The target is a flavodoxin-like domain-containing protein from Actinomycetota.

Target sequence: MKVLVATGSKYGSTRELGAVIGEVLREDGFEVDVEDACDVLSVTYYDAVVIGSAVYGGLWRRDAAELIRDHLIELRHREVYMFSAGMETVVRPGQRLDEADALATDVGARTHQRFPGALDYDRLNVGEKAIIRALNPPKGDFRDFAAVRKWAGDVSAQLRAVASV
Starting binder sequence: SSPQSELYRLLGDAYFRDIAAMTDDPRQLEIARALREGYEAVAESGLDDDRKHDIAEGLGMVLDVLILQIVREAAAR

Computed backbone of the complex, before any changes:
Amino acid sequence: MKVLVATGSKYGSTRELGAVIGEVLREDGFEVDVEDACDVLSVTYYDAVVIGSAVYGGLWRRDAAELIRDHLIELRHREVYMFSAGMETVVRPGQRLDEADALATDVGARTHQRFPGALDYDRLNVGEKAIIRALNPPKGDFRDFAAVRKWAGDVSAQLRAVASV
Amino acid sequence: SSPQSELYRLLGDAYFRDIAAMTDDPRQLEIARALREGYEAVAESGLDDDRKHDIAEGLGMVLDVLILQIVREAAAR
């Protein structure tokens, strides 16, 4: 069974989560490609796809969203798992209306898991940086790699169950 | 308006309501109102979809930081 792990990540923090997921799946014996979402030309080679993105104010990265929208028909015939990495999951428990929930519904994703993310203040424009500096935010990296590994193990178990039929 | 622009309006409105339920601080509410207005302005702009999305992502990052500040202040009490 061949698996794609694709991530939308501007600054690399979510790409690192994708790399960990790929590592767990490879250790469990899957053939895994780990790619940036913008580099994925086709999904038809894969039996399963894990698609993740950073989330900012309820928005996924455009390249990850476009990967789903541009390959929607093909993805609906595969096992699709989604994850989001954002600050909202750190500070507000529960689900919010966001772009990824709509995409998950459209593509028929098995799950859409939410993880704490990281903030990269250096990438904001001058006005945004001034507002953030006035807010005096705490440290911006809240990622939980142990939780990500655990979820990847759950994905592996589900894929093994599908493959044994 | 496009489905993407409608999403920006919905996000701005939803987050403003959430912040208004979380804090009485007039400075935080003023920032939340400005962010909501930013989402509306992006949605109504003549910019291409890529530029709209980039600006909306930046607004979303500031919004996430504001919520983090509010939650951390409440926890410190």

Structures and outcomes alike were computed, not measured: the effect of each sequence change was inferred from how favorably a structure prediction model judged the interface.

The first round tested the binder carrying G60->H/V62->R, which was predicted to fall far short of the running best, here the starting design. Both residues sit in the binder's helix 3. G60 had paired backbone to backbone with target G57, and V62 had rested against target E128, I131 and I132. The model could not place the variant confidently, so its new contacts cannot be read. A charged arginine probably suited the target's isoleucines poorly. The starting design was kept.

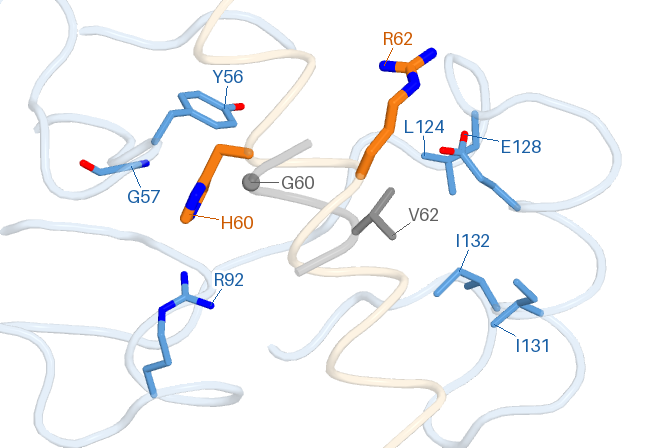
Close-up of G60->H/V62->R near target residues Y56, G57, E128, I131 and I132, with the old side chains in gray, the new ones in orange and the target's residues in blue. In every panel, a dashed line is a polar contact in that particular model; the text goes by what most predictions agree on, which may be fewer bonds.

With I55->R/D64->V in place, the binder was predicted to underperform the running best. Both positions are in helix 3. R55 formed a salt bridge with target E128, which I55 had only grazed. V64 still touched target M87 and added E88, but the hydrogen bond from D64 to the backbone of target G57 was gone, as was the backbone pairing of binder G60 with G57. Valine's apolar side chain cannot make that hydrogen bond, which may have outweighed the new salt bridge. Neither substitution was retained.

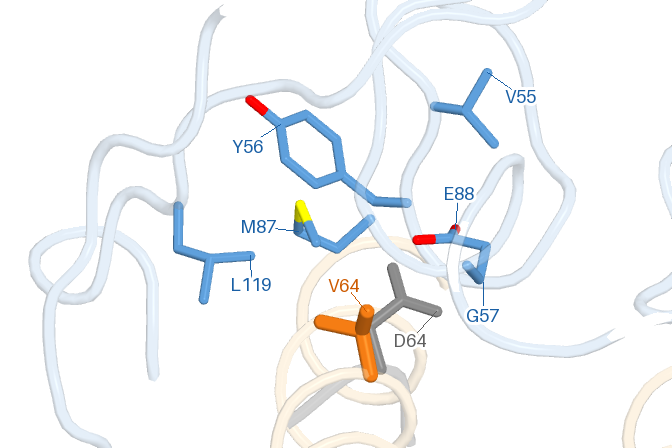
Close-up of D64->V with target residues Y56, G57, M87 and E88.

The D50->G/G60->D/L68->V/Q69->R variant showed much reduced predicted binding to the target. All four positions lie in helix 3. Before the change, D50 bridged to target R62 but sat near the like-charged E66; G60 paired with the G57 backbone; L68 lay against V91, P138 and F142; and Q69 hydrogen-bonded to the backbone of L135. No reliable pose was obtained, so the damage cannot be assigned to any one substitution. The running best was unchanged.

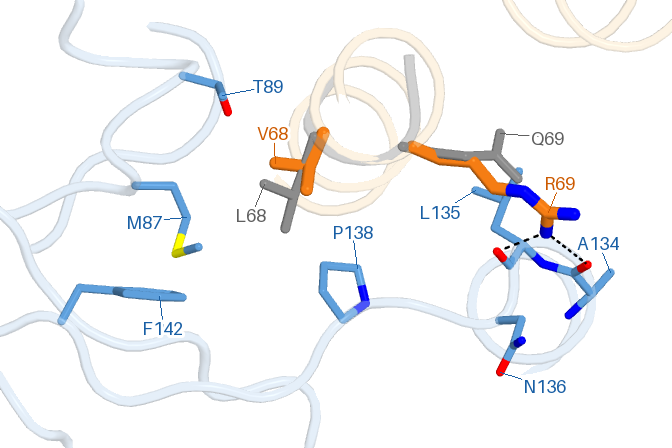
Close-up of L68->V/Q69->R with target residues M87, L135, P138 and F142.

Y15->K/D64->M/V65->Y/L68->W made predicted binding no different, to within a small margin. In helix 1, K15 kept only a hydrogen bond to target Q95, where Y15 had contacted G57, G58, E88 and R96. In helix 3, M64 lost the hydrogen bond to the G57 backbone but touched M87, E88 and V91. Y65 added V91 to its contacts with I132, L135 and P137, and W68 lay on V91, P137 and P138 while hydrogen-bonding to the backbone of N136. The binder also shifted in its pose. The larger aromatic surfaces may have offset the lost polar contacts. The starting design remained the reference.

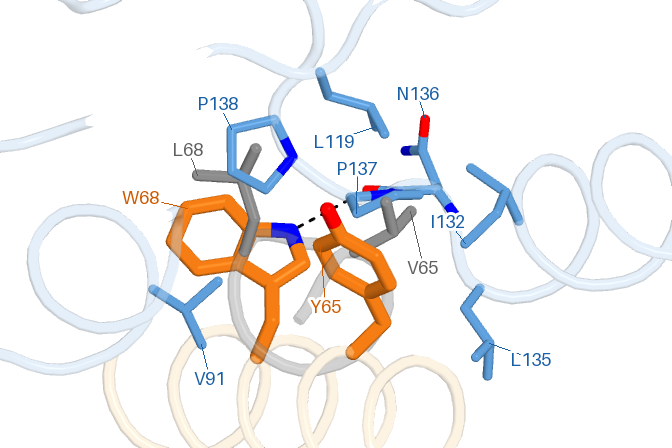
Close-up of V65->Y/L68->W with target residues V91, I132, L135, N136, P137 and P138.

Once Y15->R/G58->P/V62->I was in the sequence, affinity was expected to be lower. R15, in helix 1, exchanged the tyrosine's several contacts for a salt bridge with target E88. In helix 3, P58 made no lasting contact, and I62 kept I131 but lost E128 and I132. Binder D54 did gain a salt bridge with target R62. Proline is a poor fit within a helix, which may have contributed, though the three substitutions were not separated. None was carried forward.

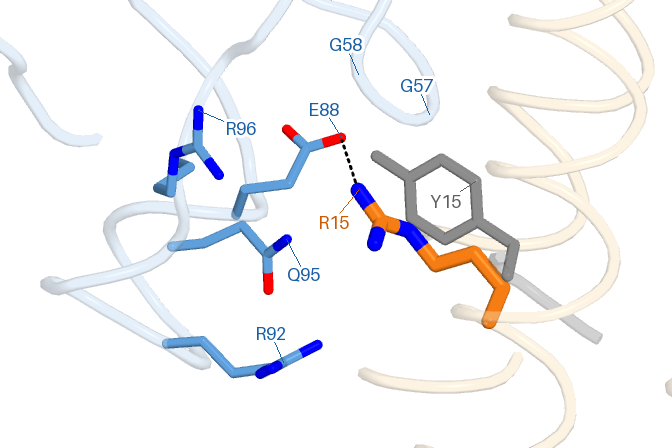
Close-up of Y15->R with target residues G57, G58, E88, R92, Q95 and R96.

The next round examined the binder carrying D18->E/D64->G/V65->M, which was predicted to underperform the running best. D18, in helix 1, had bridged to target R92 and R96; E18 held neither steadily. In helix 3, G64 lost the contacts with G57 and M87, and M65 kept I132 and P137 but not L135. Glycine has no side chain with which to replace the aspartate's hydrogen bond, a likely part of the loss. The running best stood.

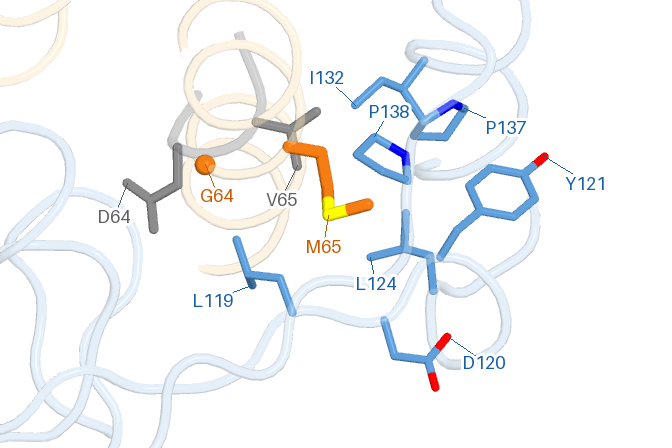
Close-up of D64->G/V65->M with target residues L119, Y121, L124, I132, P137 and P138.

With H53->M/E57->Y/I67->E in place, the binder was predicted to underperform the running best. All three positions are in helix 3. H53 had hydrogen-bonded to the backbone of target W60 and lain against R61 and R62; M53 only skimmed L59 and R62. Y57 stayed against Y56 and R61 without the glutamate's salt bridge to R61. E67 exchanged V91 for a salt bridge with R92. Uncharged tyrosine cannot replace glutamate's charge pairing, one plausible reason for the result. These substitutions were dropped.

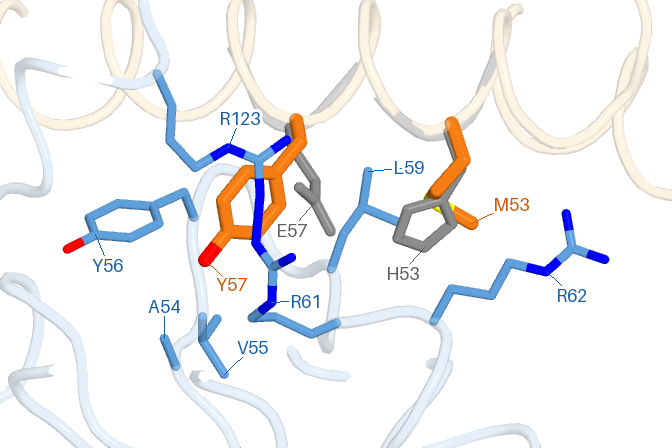
Close-up of H53->M/E57->Y with target residues V55, Y56, L59, R61 and R62.

The L11->Y/E57->A/G58->R/V65->D variant showed much reduced predicted binding to the target. L11, in helix 1, had covered target G58 and L59. In helix 3, E57 had bridged to R61, G58 had brushed L124 and E128, and V65 had rested on I132, L135 and P137. The model gave no dependable pose for the variant. Aspartate's charge probably suited the apolar surroundings of position 65 badly, but the four effects cannot be separated. The starting design was kept.

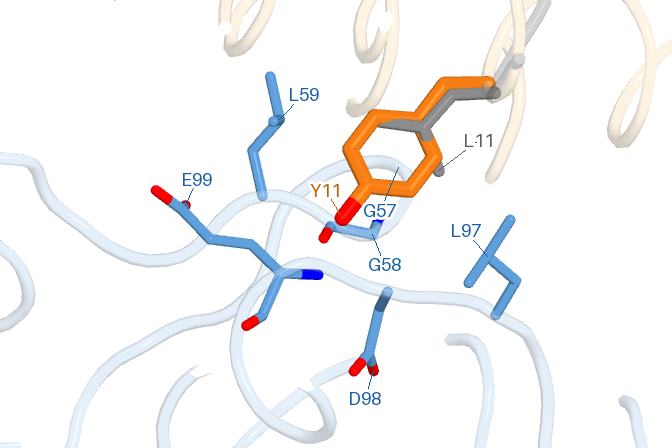
Close-up of L11->Y, laid onto the earlier design's pose, with target residues G57, G58, L59, L97 and E99.

I19->V/I55->L/L66->I/R72->E made predicted binding weaker. Position 19, in helix 1, touched nothing on the target before or after. In helix 3, L55 lost a marginal contact with target E128, while I66 still met L135 and E72 still met P138. The backbone pairing between binder G60 and target G57 disappeared. That loss may have mattered, but the contacts otherwise explain little. The sequence reverted to the running best.

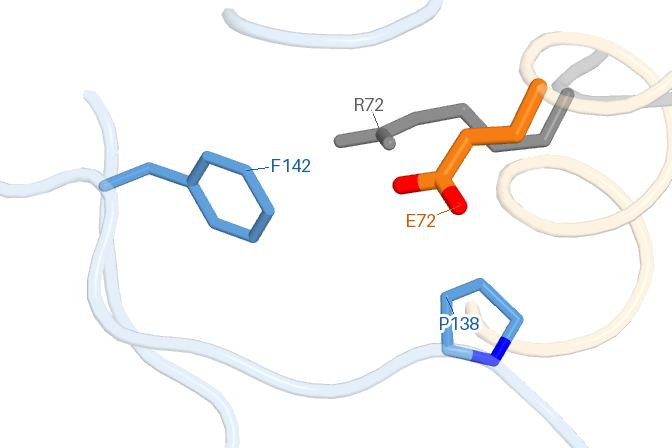
Close-up of R72->E with target residues P138 and F142.

Once Y15->Q/D18->E/M22->S was in the sequence, affinity was expected to be essentially unchanged. All three positions are in helix 1. Q15 gave up most of the tyrosine's contacts and only brushed target G57 and Q95. E18 kept the salt bridge with R92 but not the one with R96, and position 22 faced no target residue in either version. Retaining an acid opposite R92 may have helped to hold binding level. With no gain predicted, the starting design remained the running best.

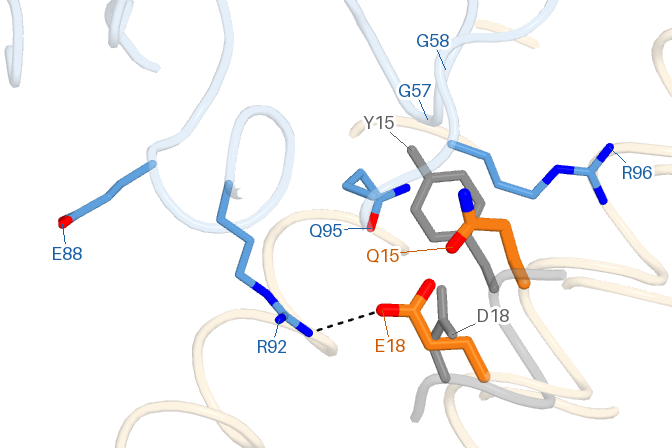
Close-up of Y15->Q/D18->E with target residues G57, E88, R92, Q95 and R96.

Another round took up the binder carrying G60->W/I67->L, which was predicted to underperform the running best. In helix 3, W60 lay against target Y56 and G57 but lost the backbone pairing with G57. L67 kept V91 and added R92, and binder D54 gained a salt bridge with K10. Across helix 1, however, Y8 and L11 lost L59, and Y15 lost its packing against G57. The bulk of tryptophan in place of glycine may have disturbed these neighbors. Neither substitution was adopted.

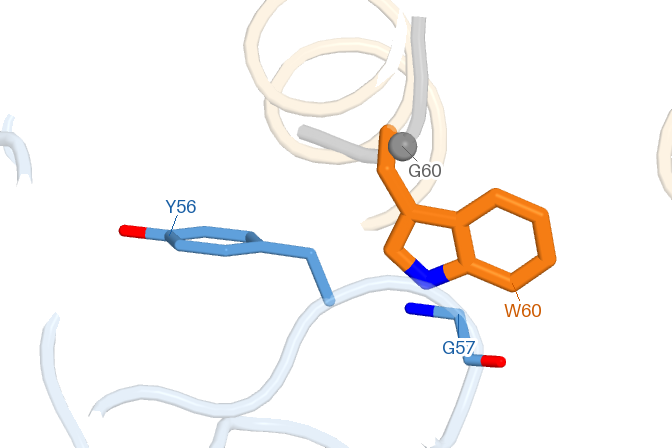
Close-up of G60->W with target residues Y56 and G57.

With Q4->M/L10->R/D49->S/D50->A in place, the binder was predicted to outbind the running best. A50, in helix 3, lost the aspartate's salt bridge with target R62, yet touched R62 and hydrogen-bonded to it through its own backbone. Binder D54 now bridged to R62, and H53 turned from the W60 backbone to E99. M4 and R10, in helix 1, and S49, in helix 3, made slight contacts or none. Removing the aspartate's negative charge from near target E66 may have helped. All four substitutions were carried forward.

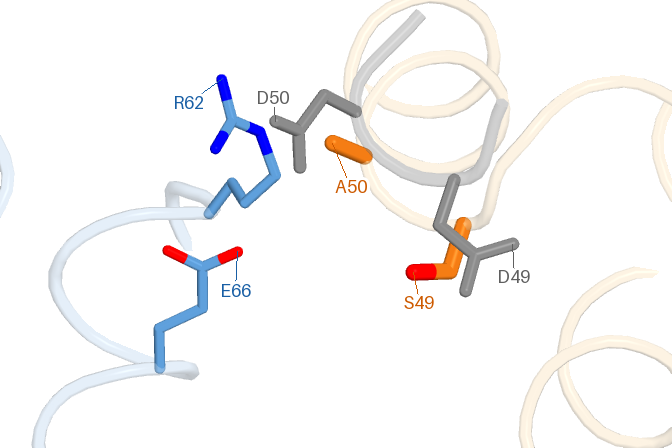
Close-up of D49->S/D50->A with target residues R62 and E66.

The E57->F/V62->H variant showed reduced predicted binding to the target. Both positions are in helix 3. In the new running best, E57 bridged to target R61 and hydrogen-bonded to the backbone of R62; F57 instead spread over Y56, L59, W60 and R61. H62 kept I131 but lost E128. Binder H53 returned to the W60 backbone and left E99. Phenylalanine gained surface but could not replace the glutamate's charge, a possible cause of the decline. Both substitutions were discarded.

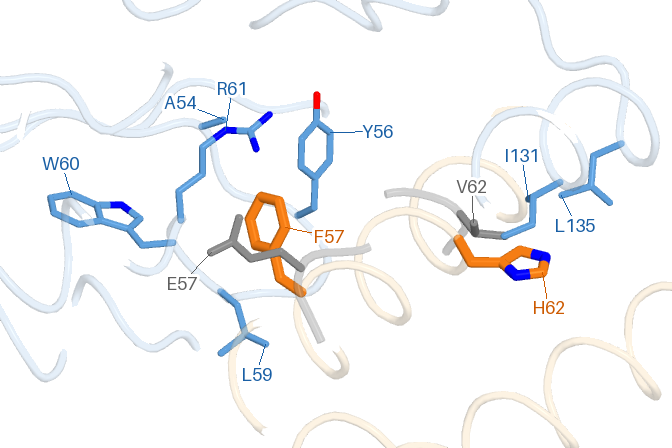
Close-up of E57->F/V62->H with target residues Y56, L59, W60, R61 and I131.

Y15->N/M61->I made predicted binding stronger. N15, in helix 1, hydrogen-bonded to the backbone of target G57 and to R92, replacing the tyrosine's bonds to the G58 backbone and E88. In helix 3, M61 had met Y56, L119, D120 and L124; I61 moved to K10, Y11 and Y56. Binder H53 again reached L59, R61 and the W60 backbone, leaving E99. The small polar asparagine may have suited this polar spot, though the two substitutions were not tested apart. Both joined the running best.

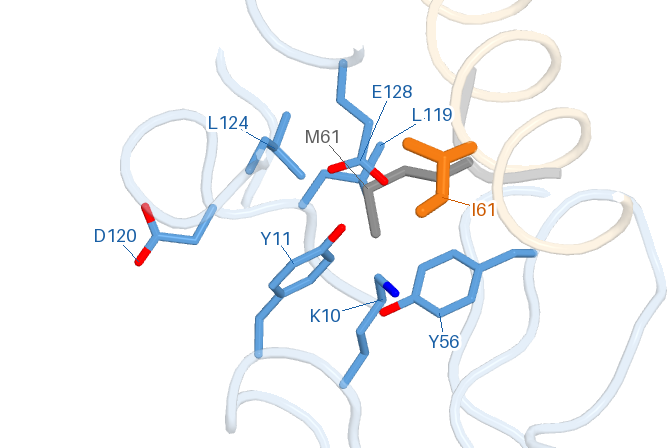
Close-up of M61->I with target residues K10, Y11, Y56, L119, D120 and L124.

Once I61->K/L68->V was in the sequence, affinity was expected to be lower. Both positions are in helix 3. K61 formed a salt bridge with target E128 and touched Y56 and L124, but left K10 and Y11. V68 kept M87, P138 and F142 and added L119. Binder H53 lost L59, R61 and the W60 backbone, and regained E99. Lysine's positive charge would be unwelcome near target K10, which may explain part of the drop. The running best was retained.

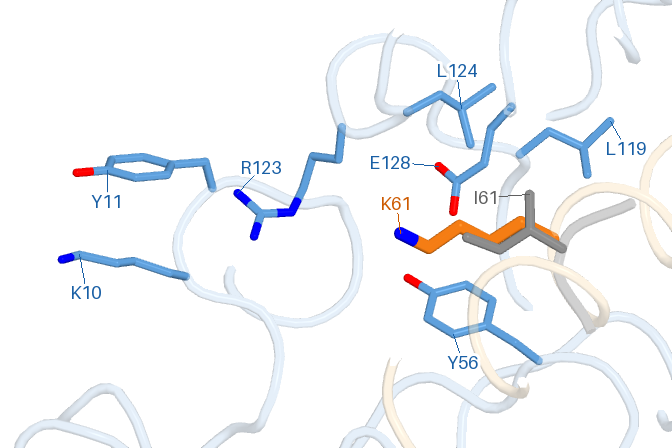
Close-up of I61->K with target residues K10, Y11, Y56, L124 and E128.

A further round tried the binder carrying L63->V/V65->I/I67->M, which was predicted to outperform the running best. All three positions are in helix 3. V63 still grazed target G57 but no longer R92. I65 kept I132, L135 and P137, and M67 kept V91 and R92. The backbone pairing between binder G60 and target G57 returned. Isoleucine's slightly larger apolar side chain may have filled its site better, but the contacts changed little and do not single out a cause. All three substitutions were kept.

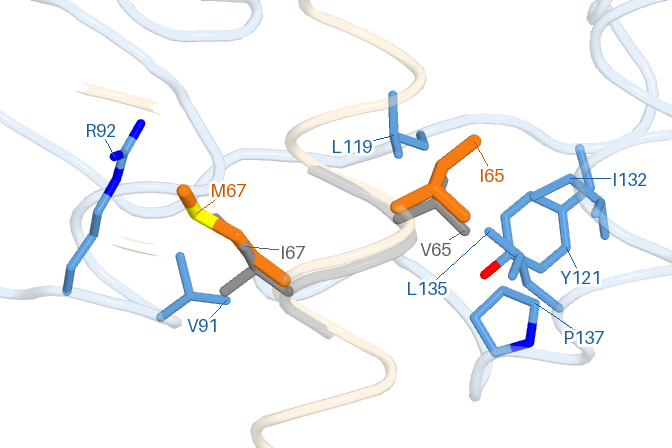
Close-up of V65->I/I67->M with target residues V91, R92, I132, L135 and P137.

With D18->E/L66->Q/L68->H in place, the binder was predicted to underperform the running best. E18, in helix 1, exchanged its salt bridge with target R92 for a hydrogen bond to Q95. In helix 3, Q66 still only brushed L135, while H68 kept P138 and met M87 but lost V91 and F142. Binder N15 and D54 also lost their contacts with R92 and R62. Histidine is more polar than leucine and probably suited this apolar site less well. None of the three was adopted.

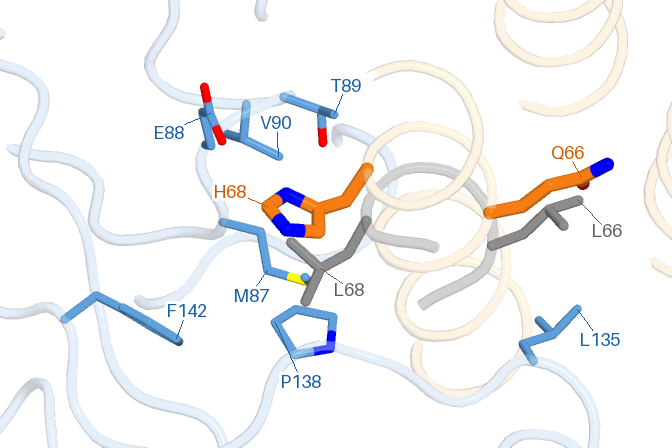
Close-up of L66->Q/L68->H with target residues M87, V90, L135, P138 and F142.

The overall best was therefore the design from the L63->V/V65->I/I67->M round, which also carried Q4->M/L10->R/D49->S/D50->A and Y15->N/M61->I. It was predicted to bind far better than the starting design.

Final binder sequence: SSPMSELYRRLGDANFRDIAAMTDDPRQLEIARALREGYEAVAESGLDSARKHDIAEGLGIVVDILMLQIVREAAAR

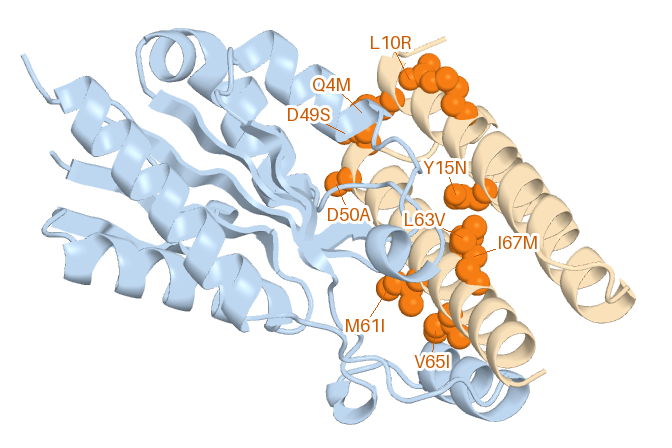
The whole final complex, with the target in pale blue, the binder in pale orange and the side chains that differ from the start as orange spheres.

For this target, the predictions favor a helix 3 with an apolar face. Isoleucine at 65 and leucine at 68 met the surface formed by V91, I132, L135, P137, P138 and F142; aromatics at both were tolerated in one combination, while sets bringing aspartate to 65 or histidine to 68 fared worse. Valine at 62, isoleucine at 61 and methionine at 67 completed that face. G60 was best left as glycine beside target G57, since every set that replaced it did worse. D64 offered a hydrogen bond to the G57 backbone, although methionine there was once tolerated.

Around the target's arginines, the predictions favor acids: E57 for R61, D54 for R62 and D18 for R92, where glutamate was less dependable. H53 complemented the W60 backbone, and alanine at 50 suited the ground between R62 and E66. In helix 1, position 15 accepted several polar side chains, with asparagine in the best design. Charge against the isoleucines, bulk at 60 and proline within helix 3 are best avoided. Most substitutions were tested together, so these lessons remain tentative for any single position.